# Side-chain swaps in a minibinder against an M15 family metallopeptidase

A loop tyrosine, followed closely by a proline and a histidine, marks the binding site on this M15 family metallopeptidase from Verrucomicrobiota. Helices beside the loop supply the rest of the surface, which a 65-residue minibinder meets with two helices of its own. Every structure and binding outcome here is computed, and none is measured in an experiment.

Target sequence: MPPVEEAKQVVSVGSDVFGREVFLSPPTARAWHRLHRAAKCEGVHPLLISGFRSFSHQVKIVTRKLRAGQSLEDILRVSAYPGHSEHHAGTALDLGSPQAEPLSEAFEHTPEFNWLTAQASEFGFTLSYPRKNERGIAFEPWHWNYTGPAT

Starting binder: MTFEELLELLRIFLKYAKGDPDIYETAKKIVHLLAKKYPDEESRKEYKEIVKSYGFSYEEMLKEN

Folding the sequences together gives this model.
């Protein structure tokens, strides 16, 4: 995993399914709003699960898991290292569906995932961790990253 | 985990360690892992310098609790 610079600027894009405010980089936020509108017009409803994650936030998550008894290697197998998550750049979204539990593989079988697979690239979003990805990370059907223009 | 990945983790954790004792303890665990996996003099010099550059005592961080 290459290191990721923390976003210098983020803007609010609303609340996640838990009522917490979600932030993205400005170009990602604009692309998300376009994608979200297009999805709604076709009757699908991708839900925000998470977005921007600061380095300090990721450090605290890893620290809490270590205190709970998980090994550092196990923690980093199921999540990116601090400083190596696409969420630090403000370009990554974890997306969900009304029909599936957040952050579960069940998302793969929802209308939202099917729509994203067909359409997300039109808005600059790609699935970062498909099955058998080059990074050796488990399949994450919820994790989509903006790779389009910065403006 | 490669040597460079562990050094990068150490830098990130040390950056936030002065404000949080639990993060400091995590940084200590990373130092201990580096000492176990990369005990050679050249490697030790690198992570020792990193610890010192963030204002911590390498010797204190190496101690067992």
């Amino acid at each position: 995993m290459p290191p990721v610079e923390e976003a210098k600027q983020v803007v609010s894009v609303g609340s996640d399914v838990f009522g917490r405010e979600v932030f993205l980089s400005p170009p990602t936020a604009r692309a998300w709003h376009r994608l979200h509108r297009a999805a709604k017009c076709e009757g699908v409803h991708p839900l925000l699960i998470s977005g921007f994650r600061s380095f300090s936030h990721q450090v605290k998550i890893v620290t809490r898991k270590l205190r709970a008894g998980q090994s550092l290697e196990d923690i980093l197998r199921v999540s990116a290292y601090p400083g190596h998550s696409e969420h630090h750049a403000g370009t990554a979204l974890d997306l969900g569906s009304p029909q599936a539990e957040p952050l579960s593989e069940a998302f793969e079988h929802t209308p939202e995932f099917n729509w994203l697979t067909a359409q997300a690239s039109e808005f600059g979003f790609t699935l970062s961790y498909p099955r058998k990805n080059e990074r050796g990370i488990a399949f994450e059907p919820w994790h989509w990253n903006y790779t389009g223009p910065a403006t | 985990m490669t040597f460079e990945e562990l050094l990068e983790l150490l830098r990130i954790f040390l950056k936030y360690a002065k404000g949080d004792p639990d993060i400091y303890e995590t940084a200590k665990k990373i130092v201990h892992l580096l000492a176990k996996k990369y005990p050679d003099e050249e490697s030790r010099k690198e992570y020792k310098e990193i610890v010192k550059s963030y204002g911590f005592s390498y010797e204190e961080m190496l101690k067992e609790n």

Each variant makes one or more swaps in the best binder so far, called the reference.

## L9->F, I23->K and K37->R

Binder L9 rests on target L76, Y81 and P82, binder I23 touches target V59, and binder K37 grazes target E73. Do these swaps undermine what the reference already does well?

Prediction: Yes, they undermine it, and the starting design stays. The variant cannot be placed reliably on the target. A lysine facing a nonpolar valine is a plausible cost, but any of the swaps could be responsible.

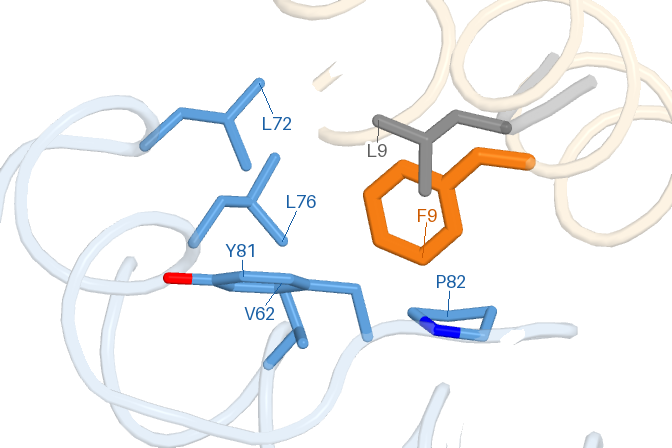
L9->F near target L76, Y81 and P82, with the old side chain gray, the new one orange and target residues blue. Each close-up shows one of several predicted models, with close polar atoms joined by dashes; the text follows the consensus of the predictions, so the two can differ.

## T26->S

Binder T26, in helix 2, hydrogen-bonds to target T63 and leans on target L66. Does the serine variant retain, exceed or fall short of the reference's modelled binding?

Prediction: It exceeds it and becomes the reference. Serine keeps the hydrogen bond but leaves target L66, while binder L9 loses target Y81. Serine is threonine without its methyl group, so this position probably has little room to spare.

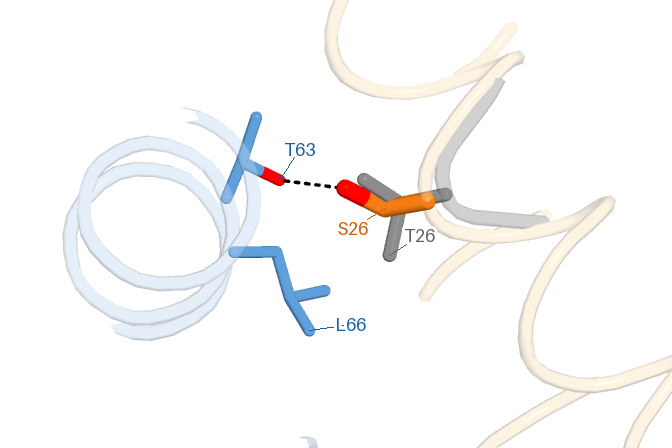
T26->S beside target T63 and L66.

## Y16->W and D22->L

Binder Y16, in helix 1, lies against target F55 and S56. Binder D22, in helix 2, forms a salt bridge with target R67. Is this pair of swaps expected to enhance or reduce affinity?

Prediction: It is expected to reduce it sharply, and both swaps are dropped. No dependable binding arrangement emerges. Leucine cannot pair with arginine's charge and tryptophan may be too bulky, but their effects cannot be separated.

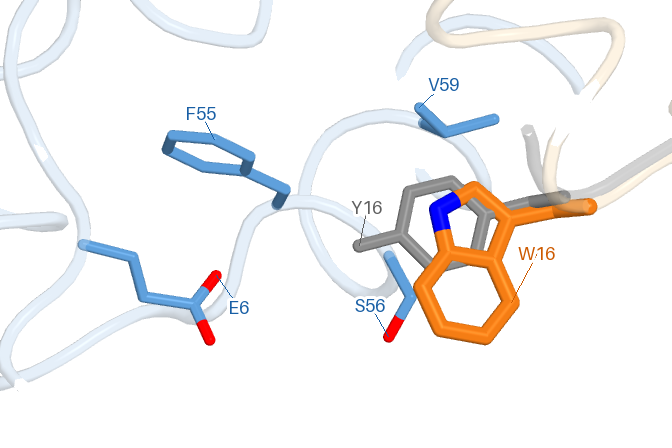
Y16->W near target F55, S56 and V59.

## E5->D and I23->V

Binder E5 hydrogen-bonds to target Y81, and binder I23 touches target V59. If built with both side chains shortened, would the variant be expected to beat the reference?

Prediction: Probably not. They come out about even, so the reference stays. Binder D5 touches target H84 instead of Y81, and binder V23 still reaches target V59. Binder E8 loses its hydrogen bond to target H84, but new contacts, such as binder I12 with target F55, may offset the losses.

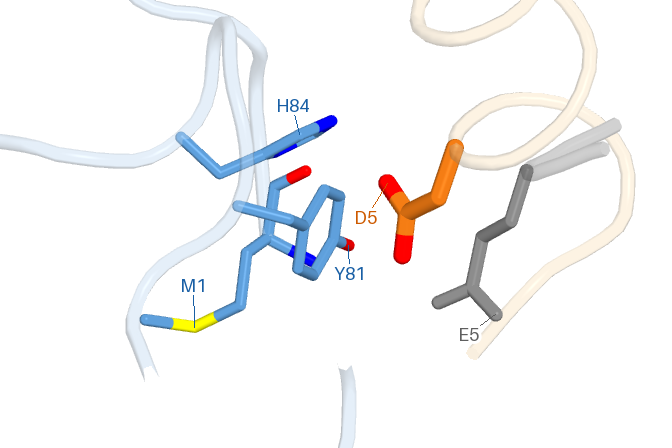
E5->D among target M1, Y81 and H84.

## S26->A

The hydroxyl of binder S26 hydrogen-bonds to target T63. Does removing it undermine the reference's fit?

Prediction: No, the variant keeps pace, though serine is retained. Alanine sits against target T63, and binder Y16 gains target V59. The hydrogen bond appears dispensable, which suggests that small size matters more here.

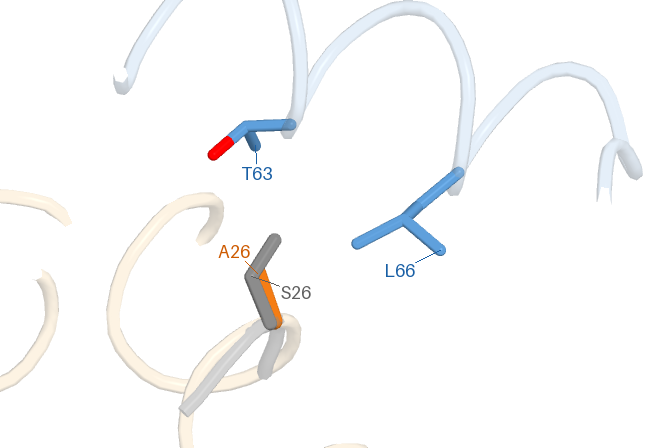
S26->A beside target T63 and L66.

## E8->L

Binder E8, in helix 1, lies against target H84 and hydrogen-bonds to it. With leucine there, does predicted binding match, exceed or fall short of the reference's?

Prediction: It roughly matches it, and the swap is not kept. Leucine spreads over target P3, G83 and H84, while binder E5 shifts from target Y81 to H84. Nonpolar contact seems to compensate for the missing hydrogen bond.

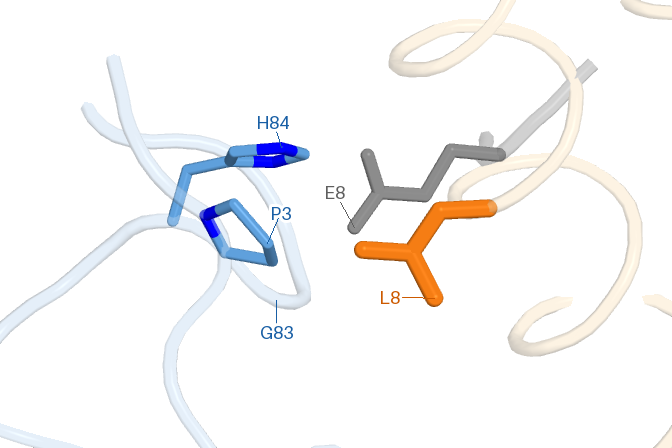
E8->L with target P3, G83 and H84.

## L9->F, I12->Y and D22->Y

Binder L9 touches target L72, L76 and P82, binder I12 meets target P82, and binder D22 pairs with target R67. Are aromatic rings at these positions expected to raise or lower affinity?

Prediction: They are expected to lower it, so the reference stands. Binder F9 meets target L76, Y81 and P82, and binder Y12 covers target F55, P82 and G83. Binder Y22 hydrogen-bonds to target R67, but the salt bridge is gone. That loss, or crowding along the target loop, may outweigh the added surface.

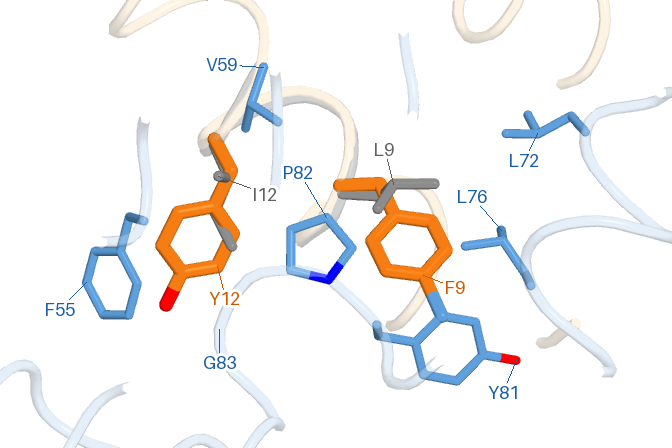
L9->F and I12->Y facing target F55, L76, Y81 and P82.

## E8->T and S26->V

Binder E8 and S26 hydrogen-bond to target H84 and T63, respectively. Would a variant with threonine and valine in their places be expected to outdo the reference?

Prediction: Probably not. It falls short and is set aside. Both hydrogen bonds disappear, with binder T8 touching target P3 and H84, and binder V26 touching target T63 and L66. A salt bridge from binder K37 to target E73 also goes. Valine restores the branched shape of the original threonine, which makes position 26 the likelier problem.

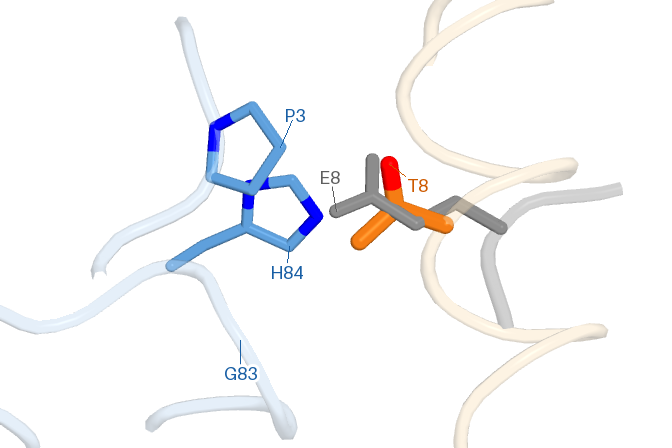
E8->T near target P3, G83 and H84.

## M1->P, E8->T and Y16->F

Binder M1, at the chain's start, touches target L76 and Y81. Binder E8 hydrogen-bonds to target H84, and binder Y16 lies on target F55 and S56. Do these swaps erode the reference's strengths?

Prediction: No, they build on them, and all three enter the reference. Binder P1 keeps target Y81, binder T8 touches target H84, and binder F16 adds target V59 to the tyrosine's partners. Binder E5 moves its hydrogen bond from target Y81 to the backbone of target M1, and binder I12 shifts from target P82 to F55. A ring without a hydroxyl may suit the largely nonpolar patch better, though no single swap can be credited.

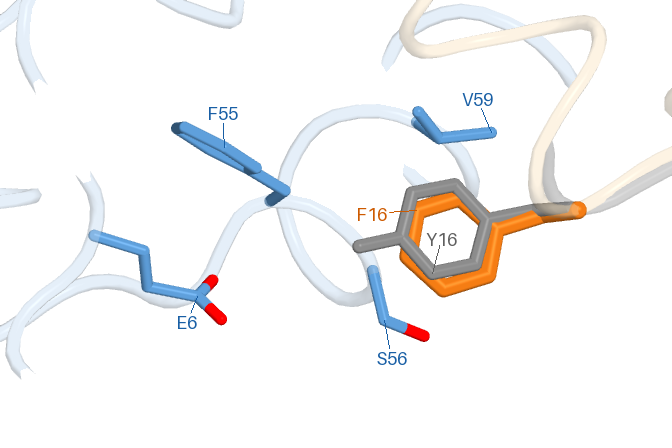
Y16->F beside target F55, S56 and V59.

## S26->N and K29->V

In helix 2, binder S26 hydrogen-bonds to target T63, and binder K29 lies along target L66. Does this variant retain, exceed or fall short of the reference's computed binding?

Prediction: It falls far short and is discarded. Its position on the target is too uncertain to show contacts. Asparagine may overfill a spot that favors serine or alanine, although the valine could contribute too.

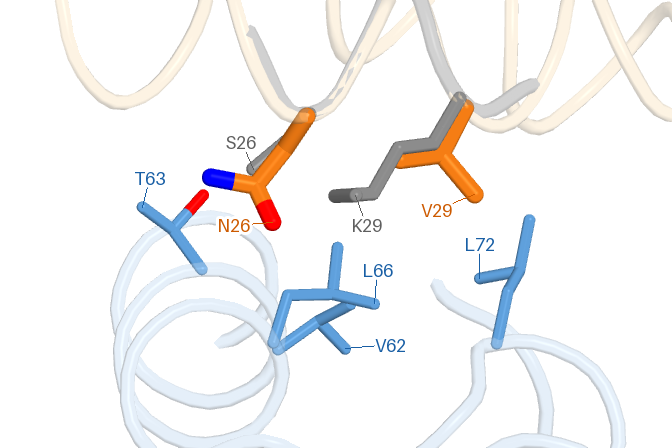
S26->N and K29->V near target T63, L66 and L72, with the variant laid onto the earlier design's pose.

## D22->V and K29->R

Binder D22 makes the salt bridge to target R67, while binder K29 contacts target L66. Are valine and arginine expected to be affinity-enhancing or affinity-reducing?

Prediction: They are expected to be strongly reducing, and neither is kept. Binder V22 touches target T63 and R67 without offering a countercharge, and binder R29 only brushes target L66, Q70, S71 and L72. Every variant that replaces binder D22 fares worse, which points to the salt bridge, although each carries other swaps.

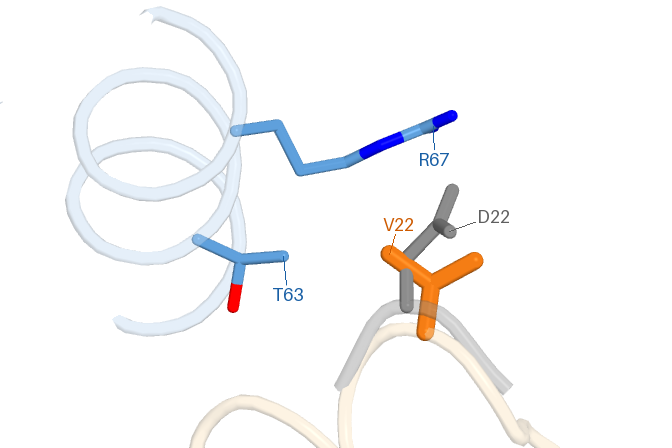
D22->V next to target T63 and R67.

## E5->W, I12->E and I30->M

Binder E5 hydrogen-bonds to the backbone of target M1 and touches target Y81 and H84. Binder I12 and I30 meet target F55 and L72, respectively. Would this variant be predicted to bind better than the reference?

Prediction: Probably not. It trails the reference, which stays. Binder W5 lies on target M1, Y81 and S85 without the hydrogen bond, while binder E12 and M30 keep the old partners. Binder T8 loses target H84, and binder L9 loses target L76 and P82. The bulky ring or the charge beside a phenylalanine may be pushing helix 1 away.

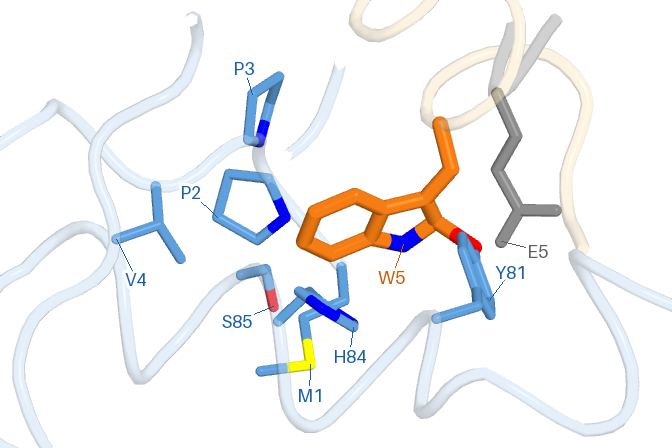
E5->W among target M1, Y81, H84 and S85.

## I12->V

Binder I12, in helix 1, rests against target F55. Does trimming it by one carbon undermine the interface?

Prediction: No, the variant holds level, and the reference is unchanged. Valine still reaches target F55, so the extra carbon seems to add little in this setting.

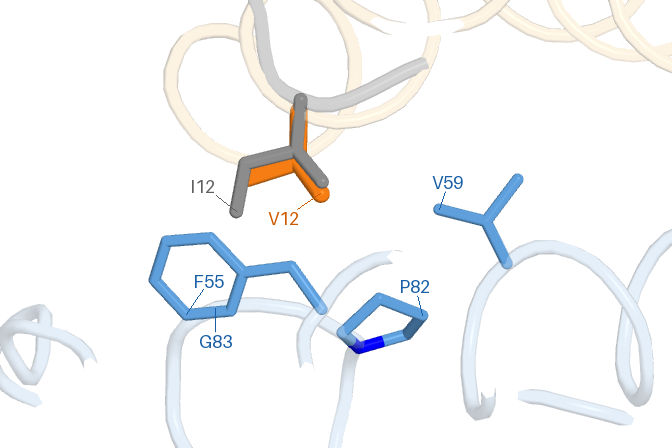
I12->V with target F55, V59, P82 and G83.

## L9->I and K29->E

Binder L9 sits on target L76 and P82, and binder K29 on target L66. With one side chain reshaped and one charge reversed, does predicted binding hold, rise or fall?

Prediction: It falls steeply, and the variant is dropped. The binder adopts a different pose, with its I9 on target V62, L66 and Y81. Binder E29 touches target T63 and forms a salt bridge with target R67. The new acid may draw helix 2 out of place by competing for that arginine.

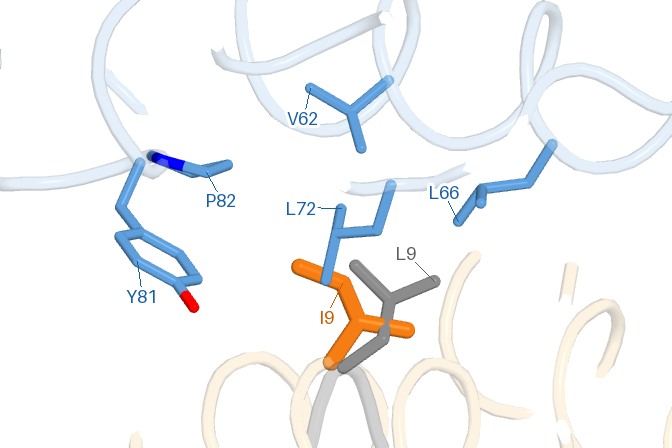
L9->I near target V62, L66 and Y81, with the old binder laid onto the new pose.

## L9->I and I12->V

Binder L9 contacts target L76 and P82, and one helical turn along, binder I12 contacts target F55. Is this combination expected to enhance or reduce affinity?

Prediction: It is expected to enhance it, and the variant becomes the reference. Binder I9 meets target L76 and Y81, binder V12 spans target F55 and P82, and binder P1 gains target L76. Since I12->V alone is neutral, L9->I appears to make the difference, at least alongside valine. Branching nearer the backbone may fit the target's tyrosine better. This also casts suspicion on K29->E in the previous variant.

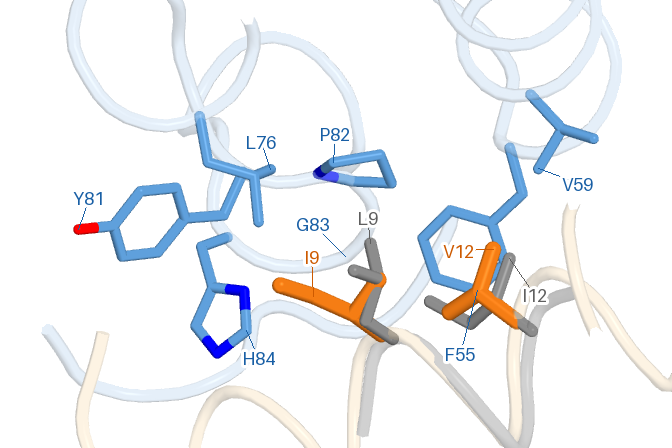
L9->I and I12->V facing target F55, L76, Y81 and P82.

## I9->L and E25->K

Binder I9 touches target L76 and Y81, whereas binder E25, in helix 2, has no consistent partner on the target. If built, would this variant be expected to beat the reference?

Prediction: Probably not. It lands far behind, and the reference holds. Binder L9 returns to target L76 and P82, binder P1 loses target L76, and binder K25 finds no lasting contact. Undoing the isoleucine probably explains part of the drop. Its size suggests that the positive charge also costs something, though the contacts do not show how.

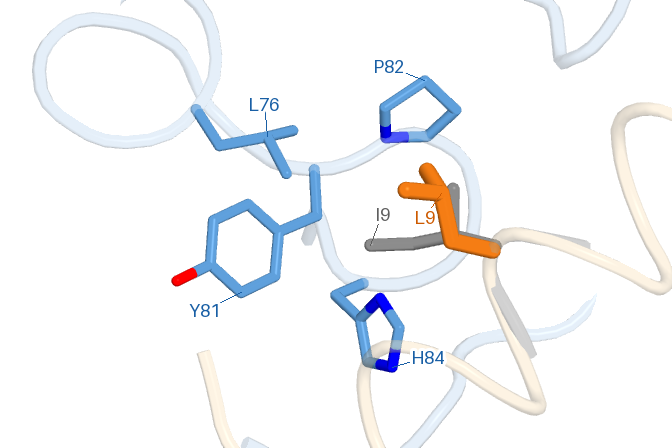
I9->L beside target L76, Y81 and P82.

## E25->Q and K29->T

Binder E25 makes no steady contact, and binder K29 lies against target L66. Does replacing both with uncharged side chains undermine what the reference does well?

Prediction: No, it builds on it, and both swaps are kept. Binder T29 touches target L72, binder Q25 still lacks a regular partner, and binder P1 loses target L76. A short, neutral side chain may suit the target's leucines better than lysine does, but neither swap is tested alone.

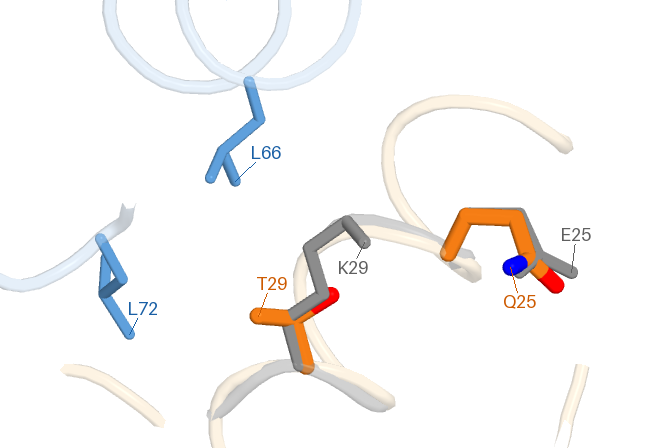
K29->T and E25->Q with target L66 and L72.

## The resulting design

The best design overall carries M1->P, E8->T, L9->I, I12->V, Y16->F, E25->Q, T26->S and K29->T. Its predicted binding is far better than the starting design's, and its interface is modelled with confidence.

Final binder: PTFEELLTILRVFLKFAKGDPDIYQSAKTIVHLLAKKYPDEESRKEYKEIVKSYGFSYEEMLKEN

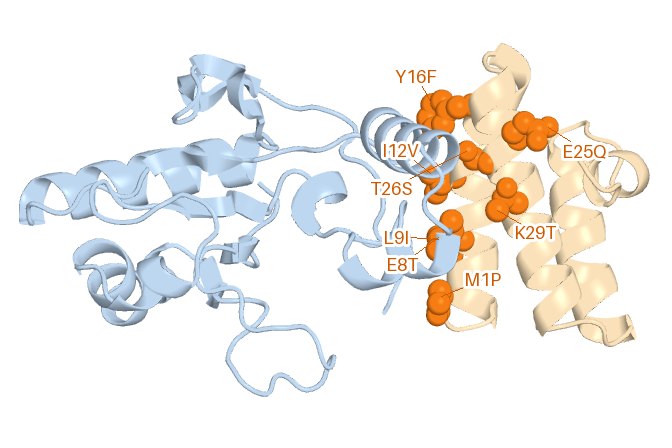
The whole final complex, with the target pale blue, the binder pale orange and the side chains that differ from the start as orange spheres.

## What this target wants from a binder

Along helix 1, the predictions favor closely fitted nonpolar side chains. Binder I9 sits on target L76, Y81 and P82, and binder V12 on target F55 and P82. Binder F13, never varied, covers target V59, V62 and P82, while binder F16 meets target F55 and S56. At the edge, binder P1 touches target Y81, and binder E5 hydrogen-bonds to the backbone of target M1. Binder position 8, beside target H84, accepts glutamate, leucine or threonine.

Along helix 2, they favor aspartate at 22 for target R67, an aliphatic residue at 23 for target V59, and a small serine or alanine at 26 against target T63. Neutral residues at 25 and 29 do well together, with binder T29 and L33 resting on target L72.

The predictions argue against removing the acid at binder position 22, enlarging 26, adding bulkier rings at 5, 9, 12 or 16, and placing charges at 12 or 23. Lysine at 25 and glutamate at 29 also look unfavorable. Most of these cautions come from combined swaps, so each is an inference about the position concerned.